Designing a nanobody against a DUF6881 protein

The target is a DUF6881 domain-containing protein from Thermoactinomycetaceae, and the sequence used here may be just one domain of it.

Target sequence: MAKEIATFTYVSVDWIHSHPDEPYKFFCELDSQRYETRKLVFYKNEAVGYASEHVEHLDFLSPEPYPDDLQYIFDQSNDYEVFVGTEIGKEVFELLWDRYVK

Its binding site includes the strand residues Trp15, Phe26, Tyr43 and Phe83, next to a helix bearing Gln76. The surrounding loops supply Phe60, Pro63 and the acidic Glu22, Asp59, Glu64 and Glu81.

Starting nanobody: QVQLVESGGGSVQAGGSLRLSCAASGKTSDVNAYGWFRQAPGKEREGVAALLKPIGRTYYADSVKGRFTVSLDNAKNTVYLQMNSLKPEDTALYYCAARRSAAGGWSSPSSYDYWGQGTQVTVSA

A model of the two together, with the target as the first chain:
């Protein structure tokens, strides 16, 4: 019997801005429809938030899917802020998840 | 410029639900955040919910968390506020707002560049 294997994409998003209370970096696991399934969120005061289906700390999963082309994320940059989306390896994401999520 | 038109307000009994819509038009590609605000008579306008467009990050006032959900349909440039388990204290004129910056005070009216005219929500006991 053939079983469908879950396929995930891993991305990071840099958010460059001058506001001390907003996050500056995200690491996200995306399902095949590009919805977040796990996320780490880094704050300028060194706090780390995280979220999945089972756990939430300081943050929660986005209700919106990511565009196929990460250039869309960069295109939302303006005079106030810069967003940079980058594909990353699963192993990079897993290392960070294991480090910060209990 | 960005124009915002709210709809979906009305009267409902406590415990009921309403879904507000905010249709955005104009240079919506310049908008990085949408917010919902409300104002009851004699009170200050207060933030209810916000959604940051590039990363889907959402914020909620403590008084509505778990009951209200903000969402965006990018294809239609329409922001929604799903309001469940409504209480009489939710009675207010609800405004949609938009701004170019995603970062900043999500609940501060002065941080938003564009405003709708509002839609009334009335919740009876």
């Amino acid at each position: 019997m053939a079983k469908e294997i879950a396929t995930f994409t891993y991305v990071s998003v840099d958010w460059i801005h001058s506001h001390p209370d907003e996050p500056y970096k995200f690491f996200c696991e995306l399902d095949s429809q590009r919805y977040e399934t796990r996320k780490l969120v880094f704050y300028k005061n060194e706090a780390v938030g995280y979220a999945s289906e089972h756990v939430e700390h300081l943050d929660f999963l986005s209700p919106e899917p990511y565009p196929d082309d990460l250039q869309y994320i960069f295109d939302q940059s303006n005079d106030y802020e810069v967003f940079v989306g980058t594909e990353i390896g699963k192993e990079v994401f897993e290392l960070l998840w294991d480090r910060y999520v209990k | 410029q960005v124009q915002l038109v709210e709809s979906g307000g009305g009267s409902v009994q406590a415990g009921g639900s309403l879904r507000l819509s905010c249709a955005a038009s104009g240079k919506t590609s310049d908008v990085n955040a949408y917010g919902w605000f409300r104002q009851a008579p004699g009170k200050e306008r207060e933030g209810v919910a916000a959604l940051l467009k590039p990363i889907g990050r959402t914020y909620y006032a403590d008084s509505v968390k778990g009951r209200f959900t903000v969402s965006l349909d990018n294809a239609k440039n329409t922001v929604y506020l799903q309001m469940n388990s409504l209480k009489p204290e939710d009675t207010a004129l609800y405004y949609c707002a938009a701004r170019r910056s995603a970062a900043g005070g999500w609940s501060s009216p002065s941080s938003y560049d564009y405003w709708g005219q509002g839609t009334q929500v009335t919740v009876s006991a």

The nanobody meets this site mainly through its CDR2 and CDR3 loops. Numbering is sequential along each chain, rather than by an antibody scheme. Each candidate makes its replacements in the running best, initially the starting nanobody, and is compared with it. All structures and binding outcomes here come from computation, and none has been measured.

What does Pro54→Ile do in CDR2? Prediction: affinity decreases. Proline rests against the target's Gln76 and Phe83, and isoleucine keeps those contacts while also reaching Tyr72. However, the nanobody's Asn32 loses its hydrogen bond to target Glu81, so fitting the larger side chain may disturb a neighbouring loop.

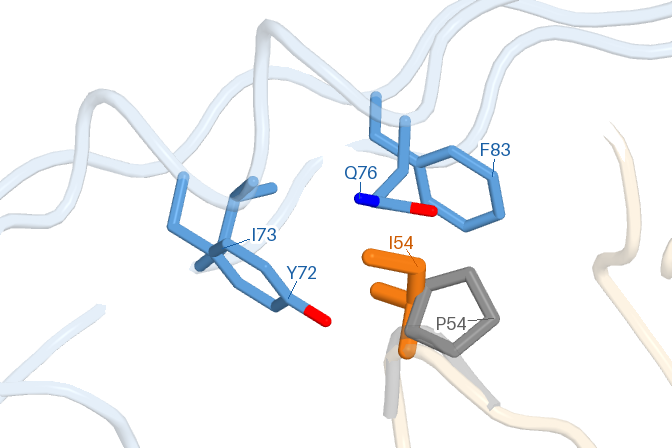
Pro54→Ile near target Tyr72, Ile73, Gln76 and Phe83, with the old side chain gray, the new one orange and target residues blue. In every panel, a dashed line is a polar contact in that particular model; some don't hold up in repeat predictions, and the text doesn't count them.

How does CDR2 respond to Pro54→Gly together with Thr58→Phe? Prediction: the candidate binds more weakly. Glycine gives up the packing on target Gln76 and Phe83 for a backbone hydrogen bond to Tyr72. Phenylalanine keeps threonine's contacts with target Phe60 and Pro63 and adds Glu64. Lost packing, a looser loop or the bulky ring could each be responsible.

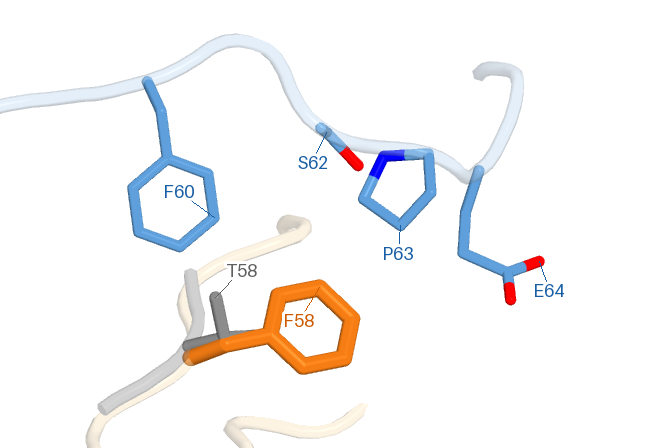
Thr58→Phe beside target Phe60, Ser62, Pro63 and Glu64.

What follows from Lys53→Asp, also in CDR2? Prediction: affinity decreases sharply. Lysine only grazes target Gln76, yet with aspartate there is no reliable model of the complex. So light a contact cannot explain the change. Reversing the charge near an acidic surface may be unfavourable, or lysine may help shape the loop.

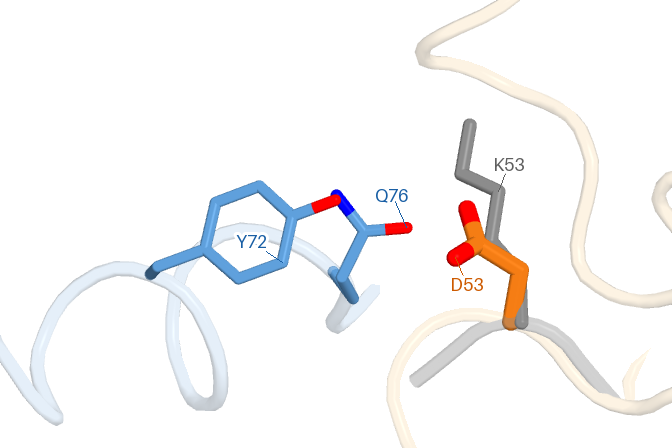
Lys53→Asp laid onto the earlier design's pose, near target Tyr72 and Gln76.

What about Asn32→Arg in CDR1 with Ser101→Tyr in CDR3? Prediction: affinity increases, and this candidate becomes the running best. Arginine retains asparagine's hydrogen bond to the backbone of target Gln76 and lays its long side chain against that residue, though the bond to Glu81 goes. Tyrosine packs against target Tyr80, as serine did, and the nanobody's Gly104 gains a backbone hydrogen bond to target Glu22. Added positive charge and a broader aromatic surface are both plausible advantages, but their effects cannot be separated.

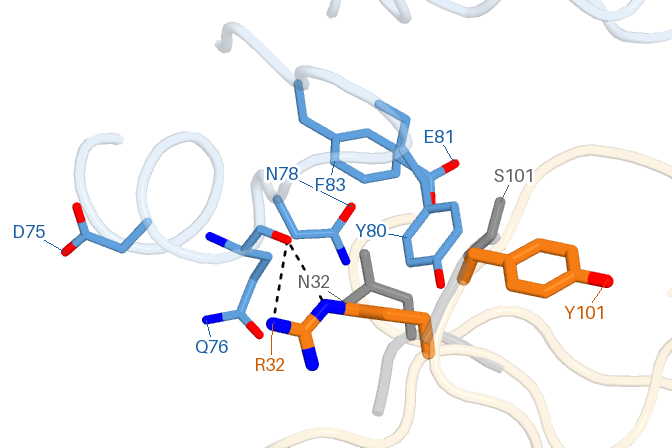
Asn32→Arg and Ser101→Tyr with target Asp75, Gln76, Asn78, Tyr80, Glu81 and Phe83.

How does Pro54→Val fare in CDR2? Prediction: the replacement is neutral, so proline stays. Valine covers the same target residues, Gln76 and Phe83. Along the loop, Arg57 picks up target Phe26 but loses its salt bridge to Glu22, while the nanobody's Gly56 and Thr58 let go of target Ser62 and Pro63. The loop seems to shift without net benefit.

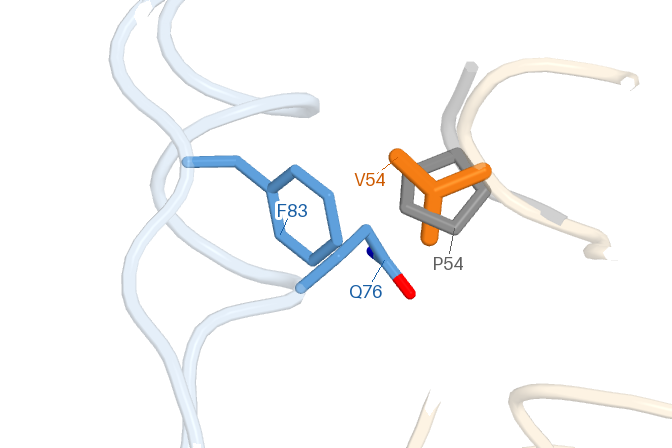
Pro54→Val beside target Gln76 and Phe83.

What is the effect of pairing Leu51→Asn and Thr58→Val in CDR2? Prediction: affinity is essentially unchanged, and neither is kept. Leucine barely reaches target Pro63 and Glu64, whereas asparagine hydrogen bonds to Glu64. Valine, close to threonine in shape, packs on target Phe60 as well as Pro63. A hydrogen bond at an exposed edge may be worth little, since water can supply the same thing.

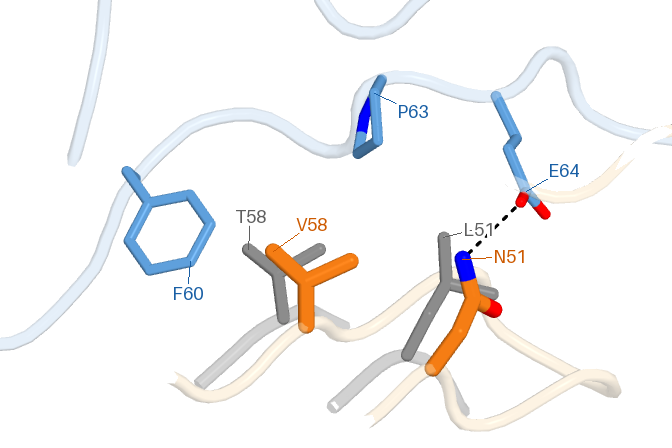
Leu51→Asn and Thr58→Val near target Phe60, Pro63 and Glu64.

What happens in CDR1 with Ser29→Thr and Arg32→Gln? Prediction: the pair is expected to reduce affinity. Neither residue at position 29 makes lasting contact with the target. Glutamine preserves the hydrogen bond to the backbone of target Gln76 but lacks arginine's packing there, and its charge. That makes position 32 the likelier cause, although it is not tested alone.

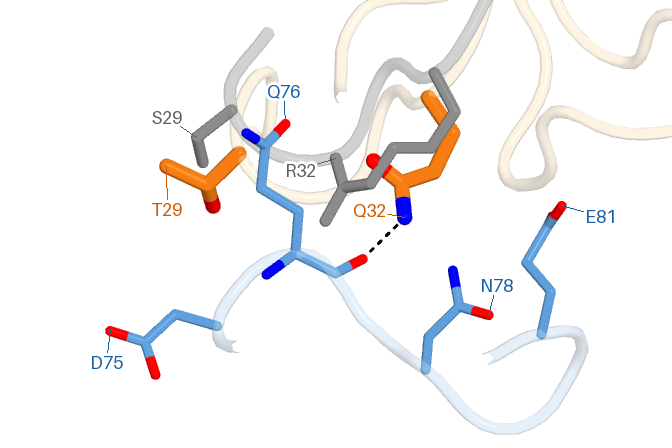
Ser29→Thr and Arg32→Gln, shown with target Asp75, Gln76, Asn78 and Glu81.

What comes of Arg57→Tyr in the middle of CDR2? Prediction: the candidate binds more tightly and takes over as the running best. Arginine forms salt bridges with target Glu22 and Asp59, packs on Pro23 and hydrogen bonds to Tyr43. Tyrosine gives up the salt bridges, but packs against Pro23, Phe26, Val41 and Asp59 and hydrogen bonds to Tyr43 and Asp59. This part of the target looks like a largely nonpolar pocket with a polar rim, suited to a ring tipped with a hydroxyl.

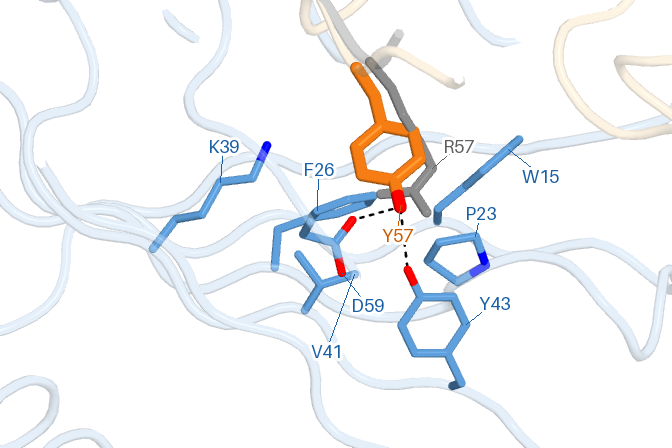
Arg57→Tyr among target Trp15, Pro23, Phe26, Lys39, Val41, Tyr43 and Asp59.

What does the neighbouring Gly56→Ser do? Prediction: it is deleterious. The backbone hydrogen bond to target Ser62 survives, but the new side chain adds no contact, and the nanobody's Thr58 slips off target Pro63. Glycine can adopt backbone angles that other residues find costly, which may matter in this stretch of CDR2.

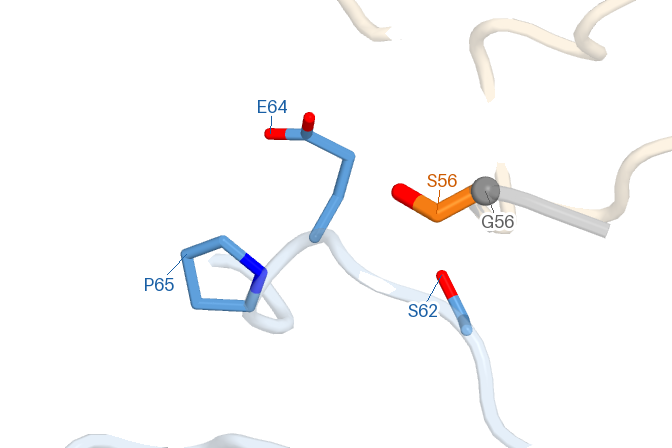
Gly56→Ser near target Ser62, Glu64 and Pro65.

How does Pro54→Val behave with Tyr57 in place? Prediction: this time it is expected to enhance affinity, and it joins the running best. Valine keeps proline's contacts with target Gln76 and Phe83 and now reaches Ile73. Next door, the nanobody's Ile55 leaves target Val13, packs on Tyr66 and forms a backbone hydrogen bond to Ser62. Only position 57 differs from the earlier attempt, so tyrosine apparently seats the loop where valine can be useful.

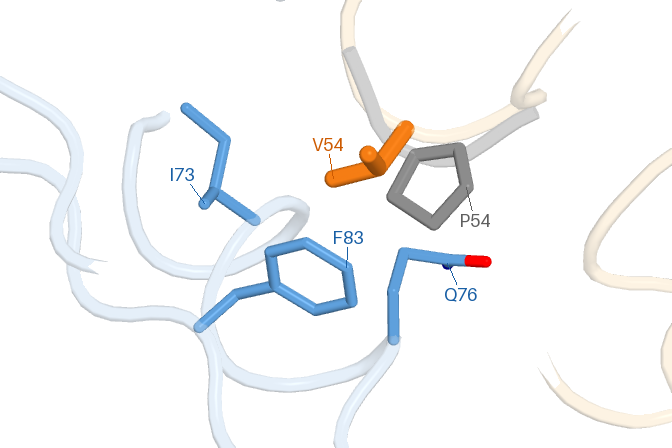
Pro54→Val beside target Ile73, Gln76 and Phe83.

What results from Arg32→Asp in CDR1 plus Lys53→Arg in CDR2? Prediction: the candidate binds far more weakly. Beforehand, Arg32 holds target Gln76 and Lys53 brushes Tyr72; afterwards, no dependable binding pose emerges. Aspartate would put negative charge near target Asp75 and Glu81, which makes it the more obvious suspect, but arginine at 53 may also contribute.

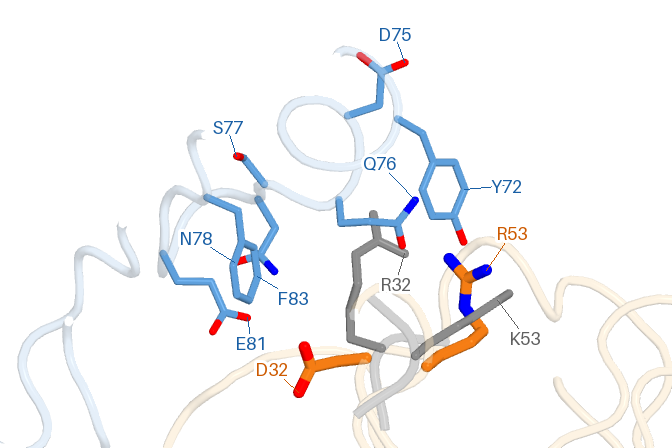
Arg32→Asp and Lys53→Arg laid onto the earlier design's pose, with target Tyr72, Asp75, Gln76, Ser77, Asn78, Glu81 and Phe83.

What does Thr58→Tyr bring to CDR2? Prediction: affinity decreases. Threonine rests on target Pro63, and tyrosine spreads onto Phe60 and Ser62 too. Meanwhile, the nanobody's Ile55 and Gly56 lose their backbone hydrogen bonds to target Ser62, and Tyr57 loses touch with Val41. The ring seems to pry its neighbours out of place, consistent with the earlier candidate carrying phenylalanine here.

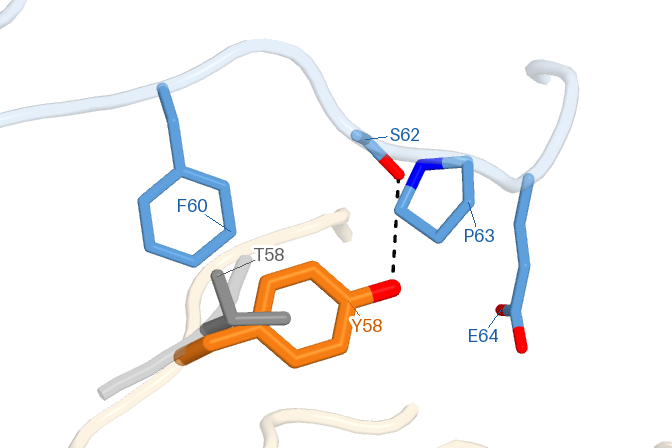
Thr58→Tyr beside target Phe60, Ser62, Pro63 and Glu64.

How does CDR3 take Arg100→Pro? Prediction: the replacement is neutral and is not carried forward. Both residues only skim target Asn78. Despite the difference in charge and flexibility, this side chain appears to contribute little to the interface.

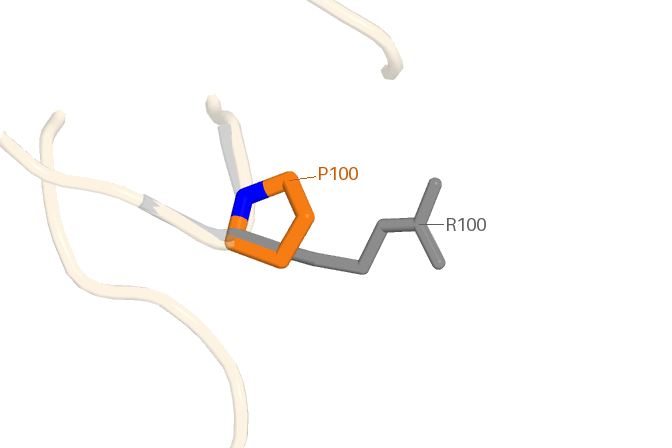
Arg100→Pro, with no target residue close enough to be drawn.

And Ala102→Tyr, further along CDR3? Prediction: it is expected to reduce affinity. Alanine packs on target Trp15 and Phe83, with a backbone hydrogen bond to Glu81. Tyrosine keeps all that, adds packing on Gln76 and Glu81, and hydrogen bonds to Gln76. The contacts do not account for the outcome, though crowding in a snug space is possible.

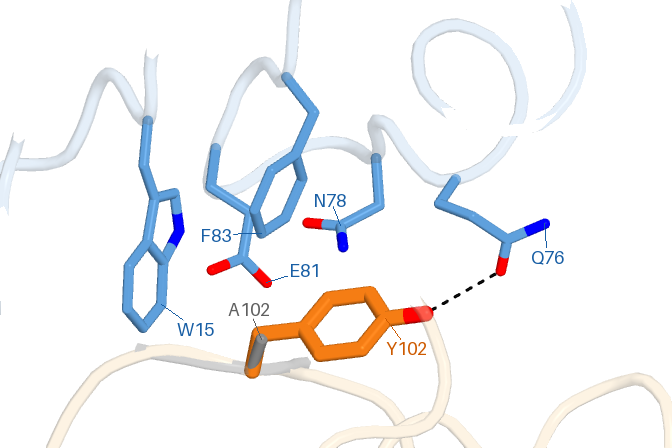
Ala102→Tyr among target Trp15, Gln76, Asn78, Glu81 and Phe83.

What about Leu51→Val in CDR2 alongside Arg99→Tyr in CDR3? Prediction: the combination is strongly deleterious. Valine loses leucine's faint contact with target Pro63 and Glu64, and position 99 has no steady target contact either way. Elsewhere, Val54 loses target Phe83, which Leu52 picks up, while Tyr57 stops packing on target Asp59 and Ala102 on target Trp15. One or both replaced residues may support the binding loops from behind.

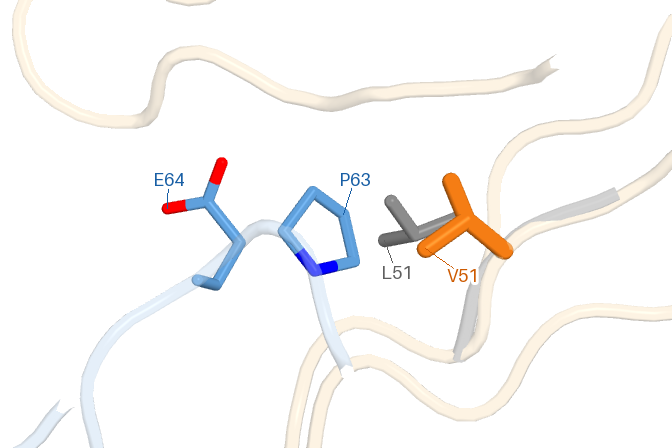
Leu51→Val near target Pro63 and Glu64.

What happens with Tyr57→Val in CDR2? Prediction: affinity decreases greatly. Valine touches only target Phe26, giving up the packing on Pro23, Val41 and Asp59 and the hydrogen bonds to Tyr43 and Asp59. The nanobody's Ile55 also loses target Ser62 and Tyr66. Being nonpolar is evidently not enough here: the pocket seems to need the reach and polar tip that arginine and tyrosine share.

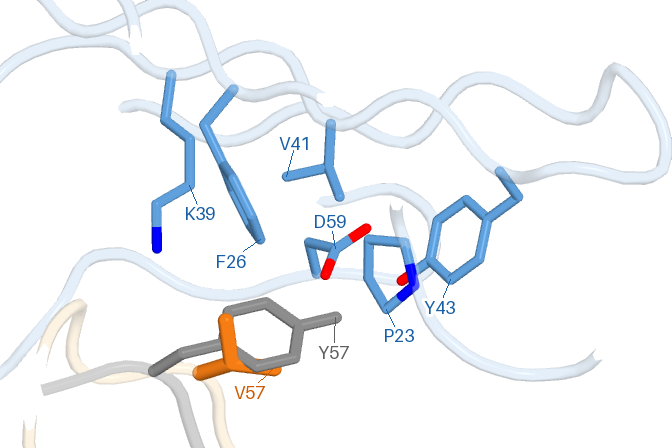
Tyr57→Val with target Pro23, Phe26, Lys39, Val41, Tyr43 and Asp59.

What does Gly104→Thr change in CDR3? Prediction: affinity stays about level, and glycine remains. Its backbone hydrogen bond to target Glu22 gives way to glancing contact with His19 and Glu22. The nanobody's Gly105 gains a backbone hydrogen bond to target His19, which may compensate.

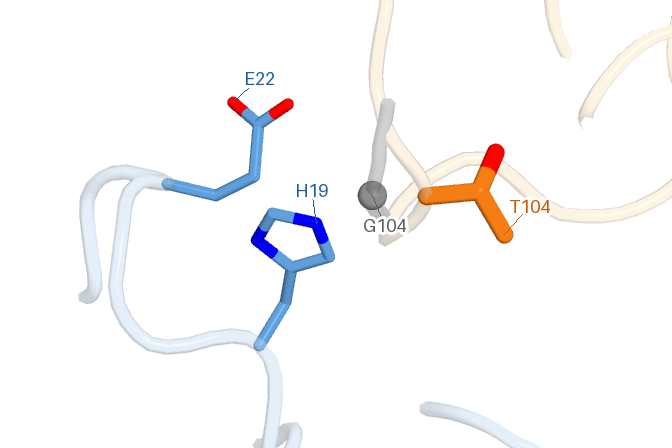
Gly104→Thr near target His19 and Glu22.

The best design overall carries Asn32→Arg, Pro54→Val, Arg57→Tyr and Ser101→Tyr. It is predicted to bind far more tightly than the starting nanobody, and its interface is modelled with confidence.

Final nanobody: QVQLVESGGGSVQAGGSLRLSCAASGKTSDVRAYGWFRQAPGKEREGVAALLKVIGYTYYADSVKGRFTVSLDNAKNTVYLQMNSLKPEDTALYYCAARRYAAGGWSSPSSYDYWGQGTQVTVSA

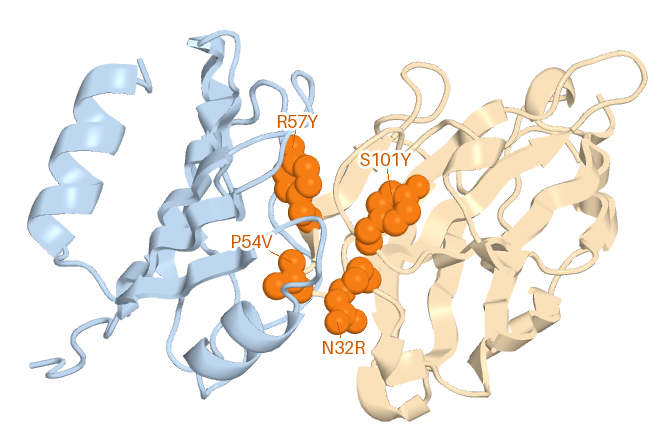
The whole final complex, with the target pale blue, the nanobody pale orange and side chains that differ from the start as orange spheres.

For this target, the predictions favor an interface centred on CDR2. Position 57 does best with tyrosine, its ring against target Pro23, Phe26 and Val41 and its hydroxyl available to Tyr43 and Asp59. With that in place, they favor a compact valine at 54 against target Ile73, Gln76 and Phe83. Isoleucine at 55 and glycine at 56 hold target Ser62 through their backbones, and a small residue at 58 suits target Pro63.

Outside CDR2, the predictions favor arginine at 32 against target Gln76. It arrives together with Tyr101, whose own contribution is unproven. Alanines at 102 and 103 pack on target Trp15 and bond to Glu81 through their backbones, while positions 100 and 104 look more forgiving. The models argue against aspartate at 53 and probably 32, aromatic rings at 58 or 102, a short side chain at 57, and changing Leu51 and Arg99 together, however little those two touch the target.